# Substitutions in a minibinder against PTS sugar transporter subunit IIA

The target was PTS sugar transporter subunit IIA from Lactobacillales, possibly a single domain of it: MNLKQAFIENDSIRLGLSADTWQEAVQLAVQPLIDSGAVTSAYYDAIIASTEKYGPYYVLMPGMAMPHAEEGRGVTRNAFALVTLTKAVTFSAGKEVSFLLTLAATDPSIHTTVAIP

The starting design was a 72-residue minibinder: SEEAIYRALLFYANILFYLLRELADDEESDVVEELRRKLERAQKGESSIESLRRLFRELRDEITEVAEEMQQ

In silico complex, binder last:
Amino acid sequence: MNLKQAFIENDSIRLGLSADTWQEAVQLAVQPLIDSGAVTSAYYDAIIASTEKYGPYYVLMPGMAMPHAEEGRGVTRNAFALVTLTKAVTFSAGKEVSFLLTLAATDPSIHTTVAIP
Amino acid sequence: SEEAIYRALLFYANILFYLLRELADDEESDVVEELRRKLERAQKGESSIESLRRLFRELRDEITEVAEEMQQ
Repeated sequence: MNLKQAFIENDSIRLGLSADTWQEAVQLAVQPLIDSGAVTSAYYDAIIASTEKYGPYYVLMPGMAMPHAEEGRGVTRNAFALVTLTKAVTFSAGKEVSFLLTLAATDPSIHTTVAIP
Repeated sequence: SEEAIYRALLFYANILFYLLRELADDEESDVVEELRRKLERAQKGESSIESLRRLFRELRDEITEVAEEMQQ
């Protein structure tokens, strides 16, 4: 099963949702992975705790967040979930977010290898 | 530092491109190849931070478009 098919079968793309707070936005972003069994609610808790301790480090530019925790607490398998919001939600430091790509990894190592032809 | 910012942006751009490549179909092959070439230049250090931020936004927009098509 390829990644595209996995996204469809696990309902891991949810567009046009609404949240009033950044905590709600993160919950929405993690929820597809909780629903599919890729993570437990402990992963959500870890992301919230890290955000409260260090600020929203996974927001590198306006509009986009890539929620993740440094360790695989509550992660059962590698997975992504994509959530978009109809209205941007303000994270701390005035960072507005409407595109959330949640990363779940069992290994904190770099996950990306770009195939160069 | 400026180098640290560049490396962080590049790390996330690689993740976005991997996602786009896996979700896109043959009809999107031209735009995916264009974005791959921009990412390749960034990997070689031939891009500015501003260009890398622009690439980041292009990847986001294309992923969103593909995701919307998948939901139809």

The site was largely nonpolar. The binder's first helix ran from the target's Leu60 and Met66, past Phe80 and Leu101, to Leu3 and Phe7. Its third helix crossed the target's Met61, Met64 and Phe99 and ended by Ile13 and Leu15.

All structures and outcomes here were computed by structure prediction, not measured. Each step was made on the template, the best design up to that point, and compared with it.

## Step 1: arginine in place of Phe56

Phe56, in the binder's third helix, lay against the target's Met61 and Met64. The short version for arginine here: likely much worse binding. Arginine still reached Met61 but lost Met64, and the first helix gave up contacts with the target's Leu60, Met66 and His68. A flexible, charged side chain probably made a poor partner for the methionines.

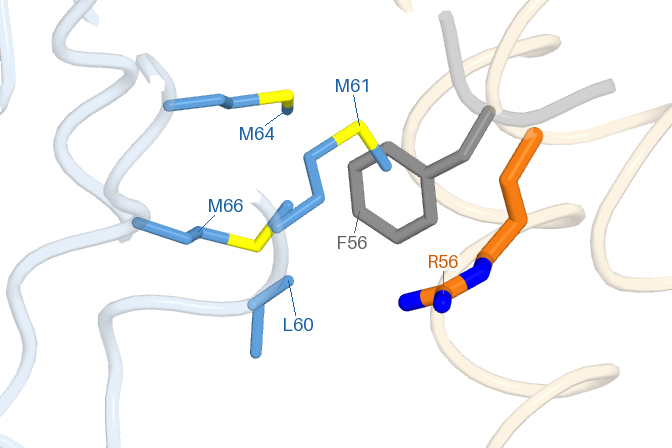
Arginine in place of Phe56 near the target's Met61 and Met64, with the old side chain gray, the new one orange and target residues blue. Dashes in these pictures mark polar contacts in a single prediction; some don't hold up in repeat predictions, and the text doesn't count them.

## Step 2: tyrosine in place of Phe56

Tyrosine added a hydroxyl to the ring that met the target's Met61 and Met64. This variant was predicted to bind more avidly than the template, and replaced it. Both contacts survived, while the binder's Ala8, Leu9 and Tyr12 newly reached the target's Leu60, Met61 and Tyr58, respectively. No hydrogen bond from the hydroxyl appeared, so the benefit may have come from better seating against this loop.

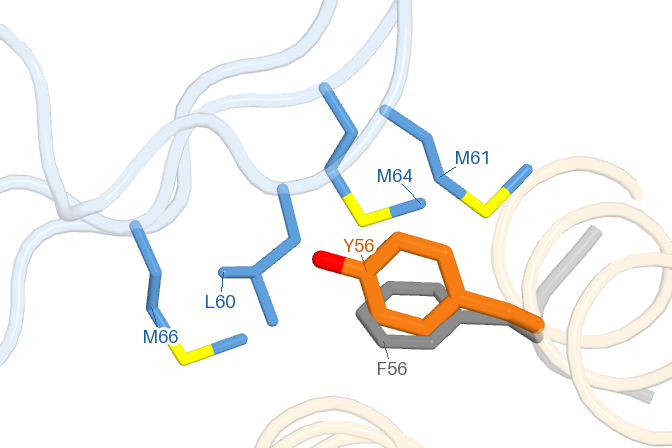
Tyrosine in place of Phe56, with the target's Leu60, Met61, Met64 and Met66.

## Step 3: serine in place of Glu22

Glu22, in the binder's first helix, touched the target's Leu3. With serine, binding was expected to be on par with the template's, so the template stood. Serine kept the contact, suggesting that neither glutamate's length nor its charge mattered much.

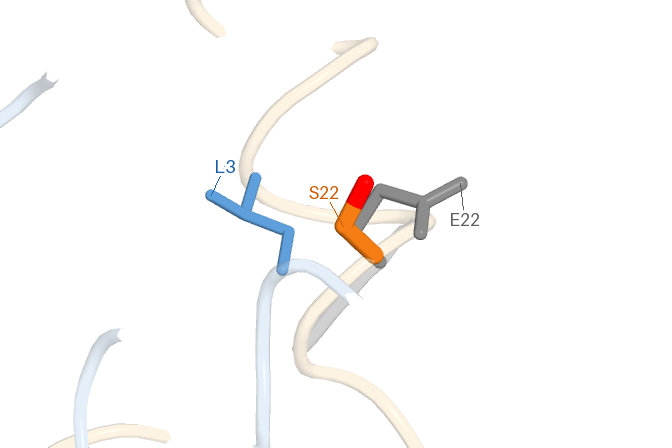
Serine in place of Glu22, beside the target's Leu3.

## Step 4: tyrosine in place of Phe11

Phe11, also in the first helix, rested on the target's Thr113 and Val114. The prediction for tyrosine was no real change, and it was not adopted. The new ring only grazed the target's His111 and Thr112, and the binder's Ile15 lost the target's Met66. The original ring's contacts were apparently worth little.

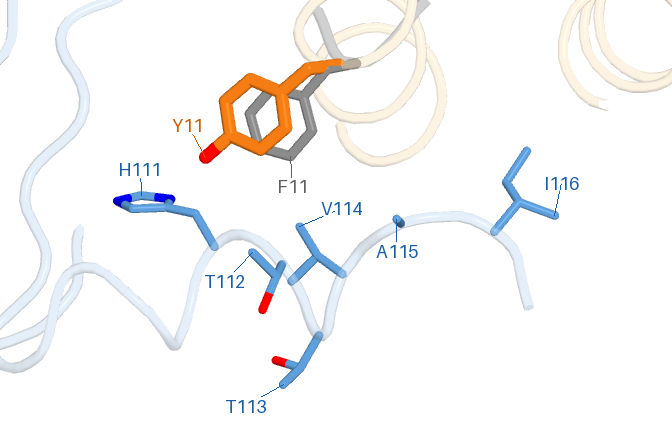
Tyrosine in place of Phe11, with the target's residues from His111 to Ile116.

## Step 5: isoleucine in place of Glu68

Glu68, near the end of the binder's third helix, leaned on the target's Leu15. The isoleucine variant was likely to bind about as well as the template, which was retained. Isoleucine merely brushed Leu15, perhaps lacking the reach to profit from a nonpolar neighbor.

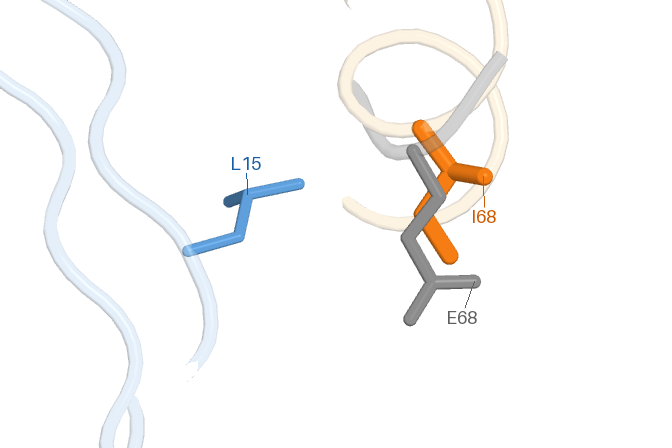
Isoleucine in place of Glu68, beside the target's Leu15.

## Step 6: phenylalanine in place of both Arg60 and Glu68

In the third helix, Arg60 lay along the target's Met64 and Phe99, and Glu68 met its Leu15. For the double substitution, expected binding was far weaker than the template's. The rings kept those partners, and Phe60 added the target's Leu101. The binder's Tyr12 gained a hydrogen bond to the target's His68, but the first-helix contacts acquired in step 2 vanished. Bulkier side chains may have shifted the binder, though neither could be blamed alone.

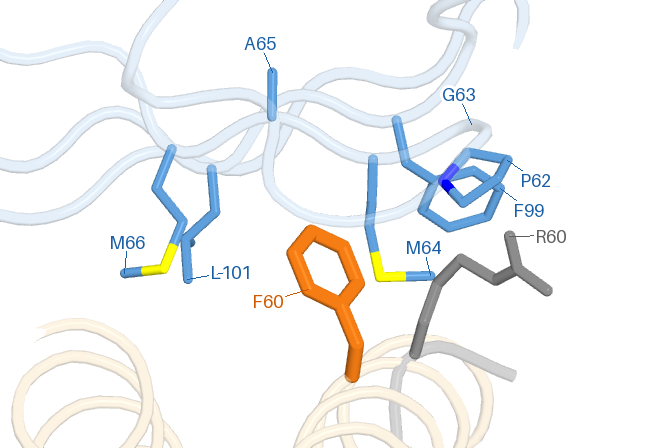
Phenylalanine in place of Arg60, with the target's Met64, Phe99 and Leu101.

## Step 7: glutamate in place of Ile5 and isoleucine in place of Phe11

In the first helix, Ile5 had no lasting target contact, while Phe11 rested on the target's Thr113 and Val114. The short version for this pair: likely better binding. Both substitutions entered the template. Glu5 also stayed clear of the target, and Ile11 only skimmed Thr113 and Val114, so contacts did not explain the gain. A polar residue at an exposed position or less bulk at the rim might each have helped.

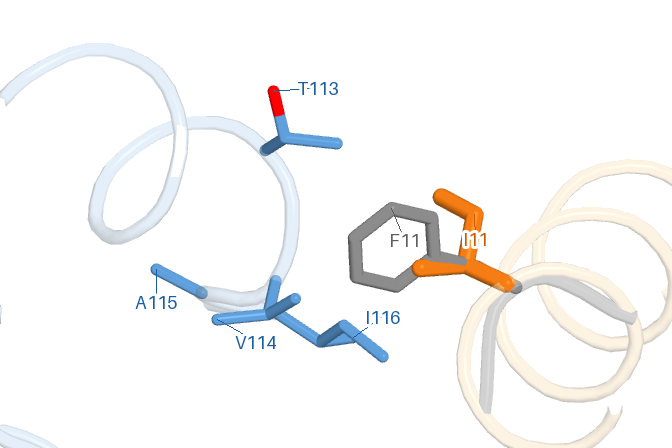
Isoleucine in place of Phe11, near the target's Thr113 and Val114.

## Step 8: leucine in place of Tyr12 and threonine in place of Ile63

The binder's Tyr12 touched the target's Tyr58, Leu60, Met66 and Val114, and hydrogen-bonded to the Val114 backbone. Ile63, in the third helix, met the target's Phe99. This variant was predicted to bind far less avidly than the template. Leu12 lay against the target's Leu60, Met61 and Met64 without the hydrogen bond, and the smaller, more polar Thr63 made no steady contact. Either loss could have been responsible.

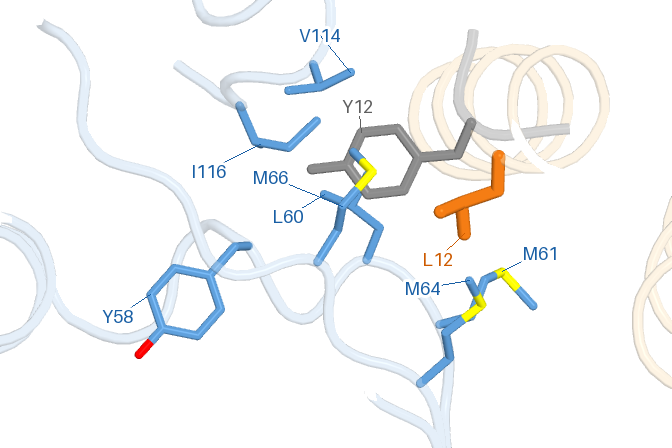
Leucine in place of Tyr12, with the target's Tyr58, Leu60, Met61, Met64, Met66 and Val114.

## Step 9: isoleucine in place of Arg60

The binder's Arg60, lying along the target's Met64 and Phe99, was now changed alone. With isoleucine, binding was expected to be much weaker than the template's. Both partners remained, but the binder's Leu16 lost the target's Met66 and its Arg57 lost Met61. Together with step 6, this suggested that a nonpolar side chain was not enough. Arginine's long stem can cover nonpolar surface while its charged tip stays in water.

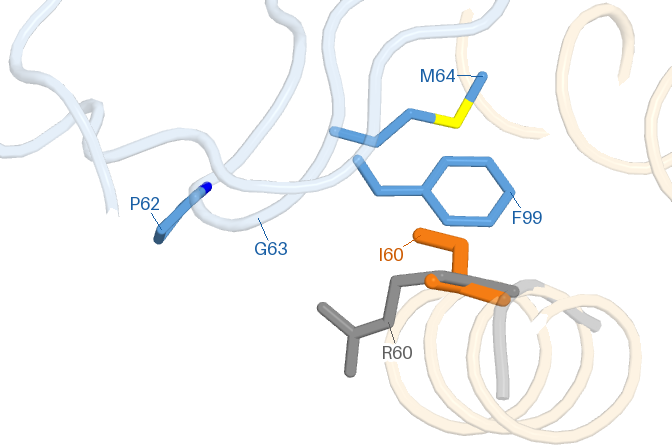
Isoleucine in place of Arg60, with the target's Pro62, Gly63, Met64 and Phe99.

## Step 10: tyrosine in place of Ile11

The binder's Ile11 made only glancing contact with the target's Thr113 and Val114. The prediction for tyrosine was worse binding. Its ring just brushed the target's Ile110 and His111, although the binder's Ile15 gained Leu103. Since tyrosine had matched phenylalanine in step 4, this rim position seemed to prefer a compact side chain to either ring.

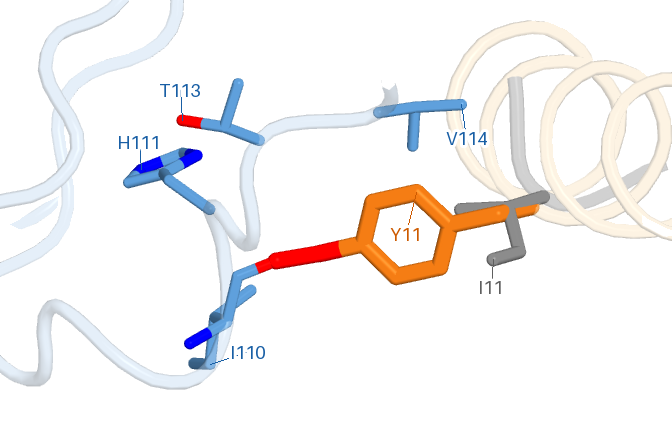
Tyrosine in place of Ile11, with the target's Ile110, His111, Thr113 and Val114.

## Step 11: leucine in place of Tyr12

This substitution alone removed the ring that touched the target's Tyr58, Leu60, Met66 and Val114, along with its hydrogen bond. The variant was likely to bind about as well as the template, which stayed. The binder settled differently, with Leu12 against the target's Leu60, Met61, Met64 and Met66. Nonpolar packing apparently made up for the lost bond. That pointed to Thr63, alone or combined with Leu12, as the likely liability in step 8.

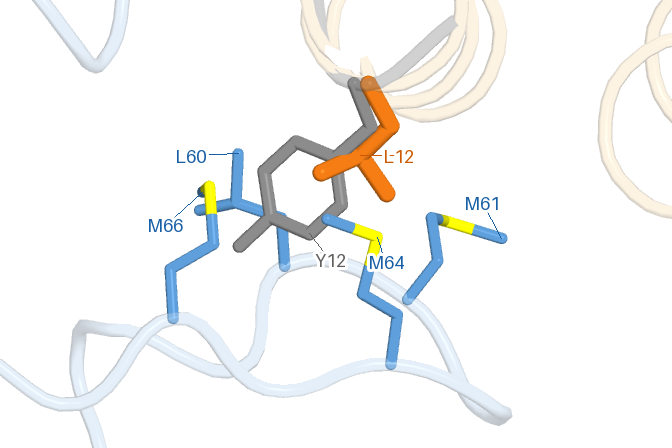
Leucine in place of Tyr12 near the target's Leu60, Met61, Met64 and Met66, with the old binder laid onto the new pose.

## Step 12: leucine in place of Ala67

Ala67, in the binder's third helix, sat against the target's Ile13 and Leu15. For leucine, expected binding was far weaker than the template's. It reached the target's Leu82 but lost Leu15, and the binder's nearby Glu68 and Met70 came away from Leu15 and Ile13, respectively. The larger side chain probably wedged the helix off a surface that a methyl group had fitted.

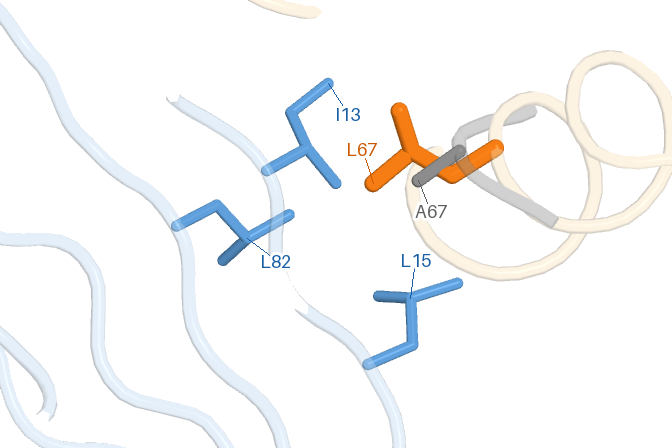
Leucine in place of Ala67, with the target's Ile13, Leu15 and Leu82.

## Step 13: aspartate in place of Leu9

Leu9, early in the binder's first helix, covered the target's Leu60 and Met61. The short version for aspartate: likely much worse binding. It held neither partner, and the binder's Ala8 and Tyr12 lost the target's Leu60 and Tyr58, respectively. A short, charged side chain presumably could not cover this nonpolar patch.

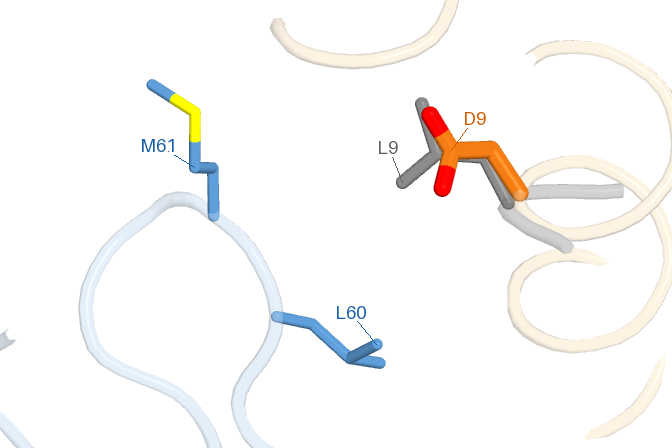
Aspartate in place of Leu9, near the target's Leu60 and Met61.

## Step 14: glutamate in place of Leu9

A longer acid replaced the same leucine beside the target's Leu60 and Met61. This variant was predicted to bind far less avidly than the template. Glutamate reached Leu60 but not Met61, and the binder's Ala8 again lost Leu60. Extra length did not help, suggesting that the patch needed a nonpolar partner.

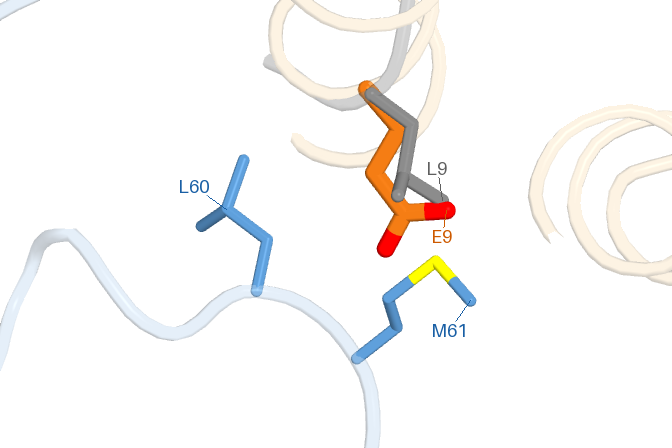
Glutamate in place of Leu9, near the target's Leu60 and Met61.

## Step 15: phenylalanine in place of Tyr56

This substitution removed the hydroxyl from the binder's ring against the target's Met61 and Met64. Binding was expected to be weaker than the template's. Phenylalanine kept both and added the target's Met66, while the binder's Tyr12 traded the target's Tyr58 for a hydrogen bond to His68. As in step 2, tyrosine at position 56 went with the Tyr58 contact, and may have favored a better seating.

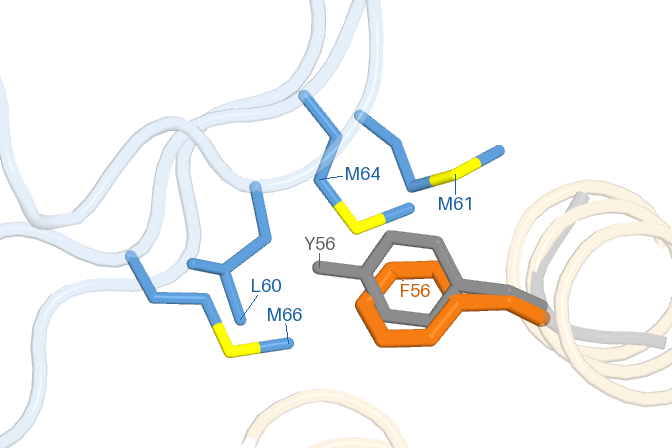
Phenylalanine in place of Tyr56, with the target's Leu60, Met61, Met64 and Met66.

## Step 16: valine in place of Ile11

Valine shortened the binder side chain that skimmed the target's Thr113 and Val114. The prediction was essentially unchanged binding, and the template stood. Valine grazed only Val114, and the binder's distant Gln71 lost its hydrogen bond to the target's Ile13 backbone. Either compact, branched residue seemed adequate here.

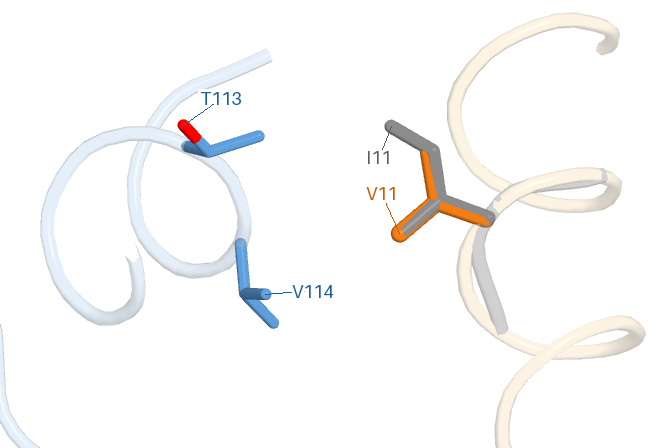
Valine in place of Ile11, near the target's Thr113 and Val114.

## Step 17: valine in place of Ser47 and tyrosine in place of Arg57

Ser47, in a binder loop, had no regular target contact, and Arg57, in the third helix, touched the target's Met61. The variant was likely to bind about as well as the template and was not carried forward. Val47 remained out of contact, while the new tyrosine kept Met61 and hydrogen-bonded to the target's Pro62 backbone. The binder's Gln71 lost its bond to the target's Ile13, possibly offsetting that gain.

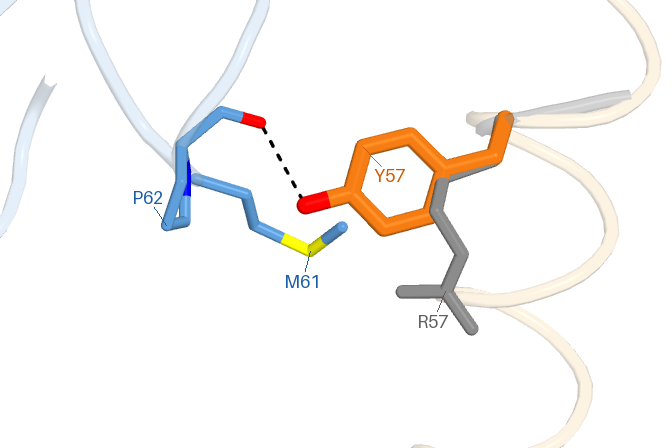
Tyrosine in place of Arg57, with the target's Met61 and Pro62.

## Step 18: methionine in place of Tyr12 and valine in place of Ile63

The binder's Tyr12 spanned the target's Tyr58, Leu60, Met66 and Val114, and its Ile63 met Phe99. For this pair, expected binding was on par with the template's, which was kept. Met12 lay against the target's Leu60, Met64 and Met66 in a shifted pose, and Val63 retained Phe99. Valine is about the size of threonine, so the contrast with step 8 suggested that polarity had been the difficulty at position 63, although position 12 also differed.

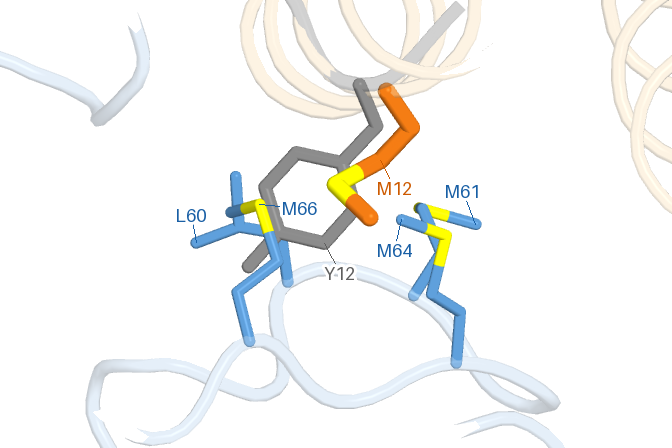
Methionine in place of Tyr12 near the target's Leu60, Met61, Met64 and Met66, with the old binder laid onto the new pose.

## The final design

The best design came from step 7, with glutamate in place of Ile5, isoleucine in place of Phe11 and tyrosine in place of Phe56. Its interface was modelled with confidence, and it was predicted to bind far better than the starting design.

Its sequence was: SEEAEYRALLIYANILFYLLRELADDEESDVVEELRRKLERAQKGESSIESLRRLYRELRDEITEVAEEMQQ

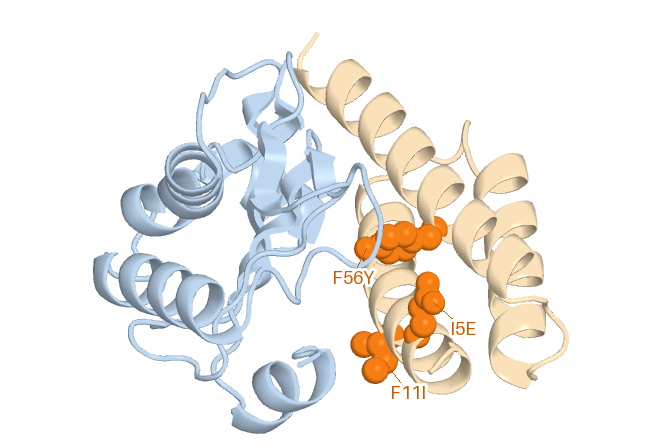
The final complex, with the target pale blue, the binder pale orange and the side chains that differ from the start as orange spheres.

## What the target wanted from a binder

The predictions favored close coverage of the target's loop from Leu60 to Met66. That meant leucine at binder position 9, an aromatic ring at 56, preferably tyrosine, and arginine at 60. Position 12 accepted tyrosine, leucine or, alongside Val63, methionine. Position 63 appeared to need a nonpolar side chain against the target's Phe99, and position 67 favored small alanine against Ile13 and Leu15. The binder's Ile15, Leu16, Tyr18, Leu19, Leu23, Met70 and Gln71 also carried the modelled interface but were never varied.

At the rim, the predictions favored isoleucine or valine at binder position 11, and tolerated serine at 22 and isoleucine at 68. They disfavored acids at 9, arginine at 56, isoleucine at 60, leucine at 67 and probably threonine at 63. New contacts or hydrogen bonds did not reliably improve predicted binding, particularly when neighboring residues lost their hold on the target.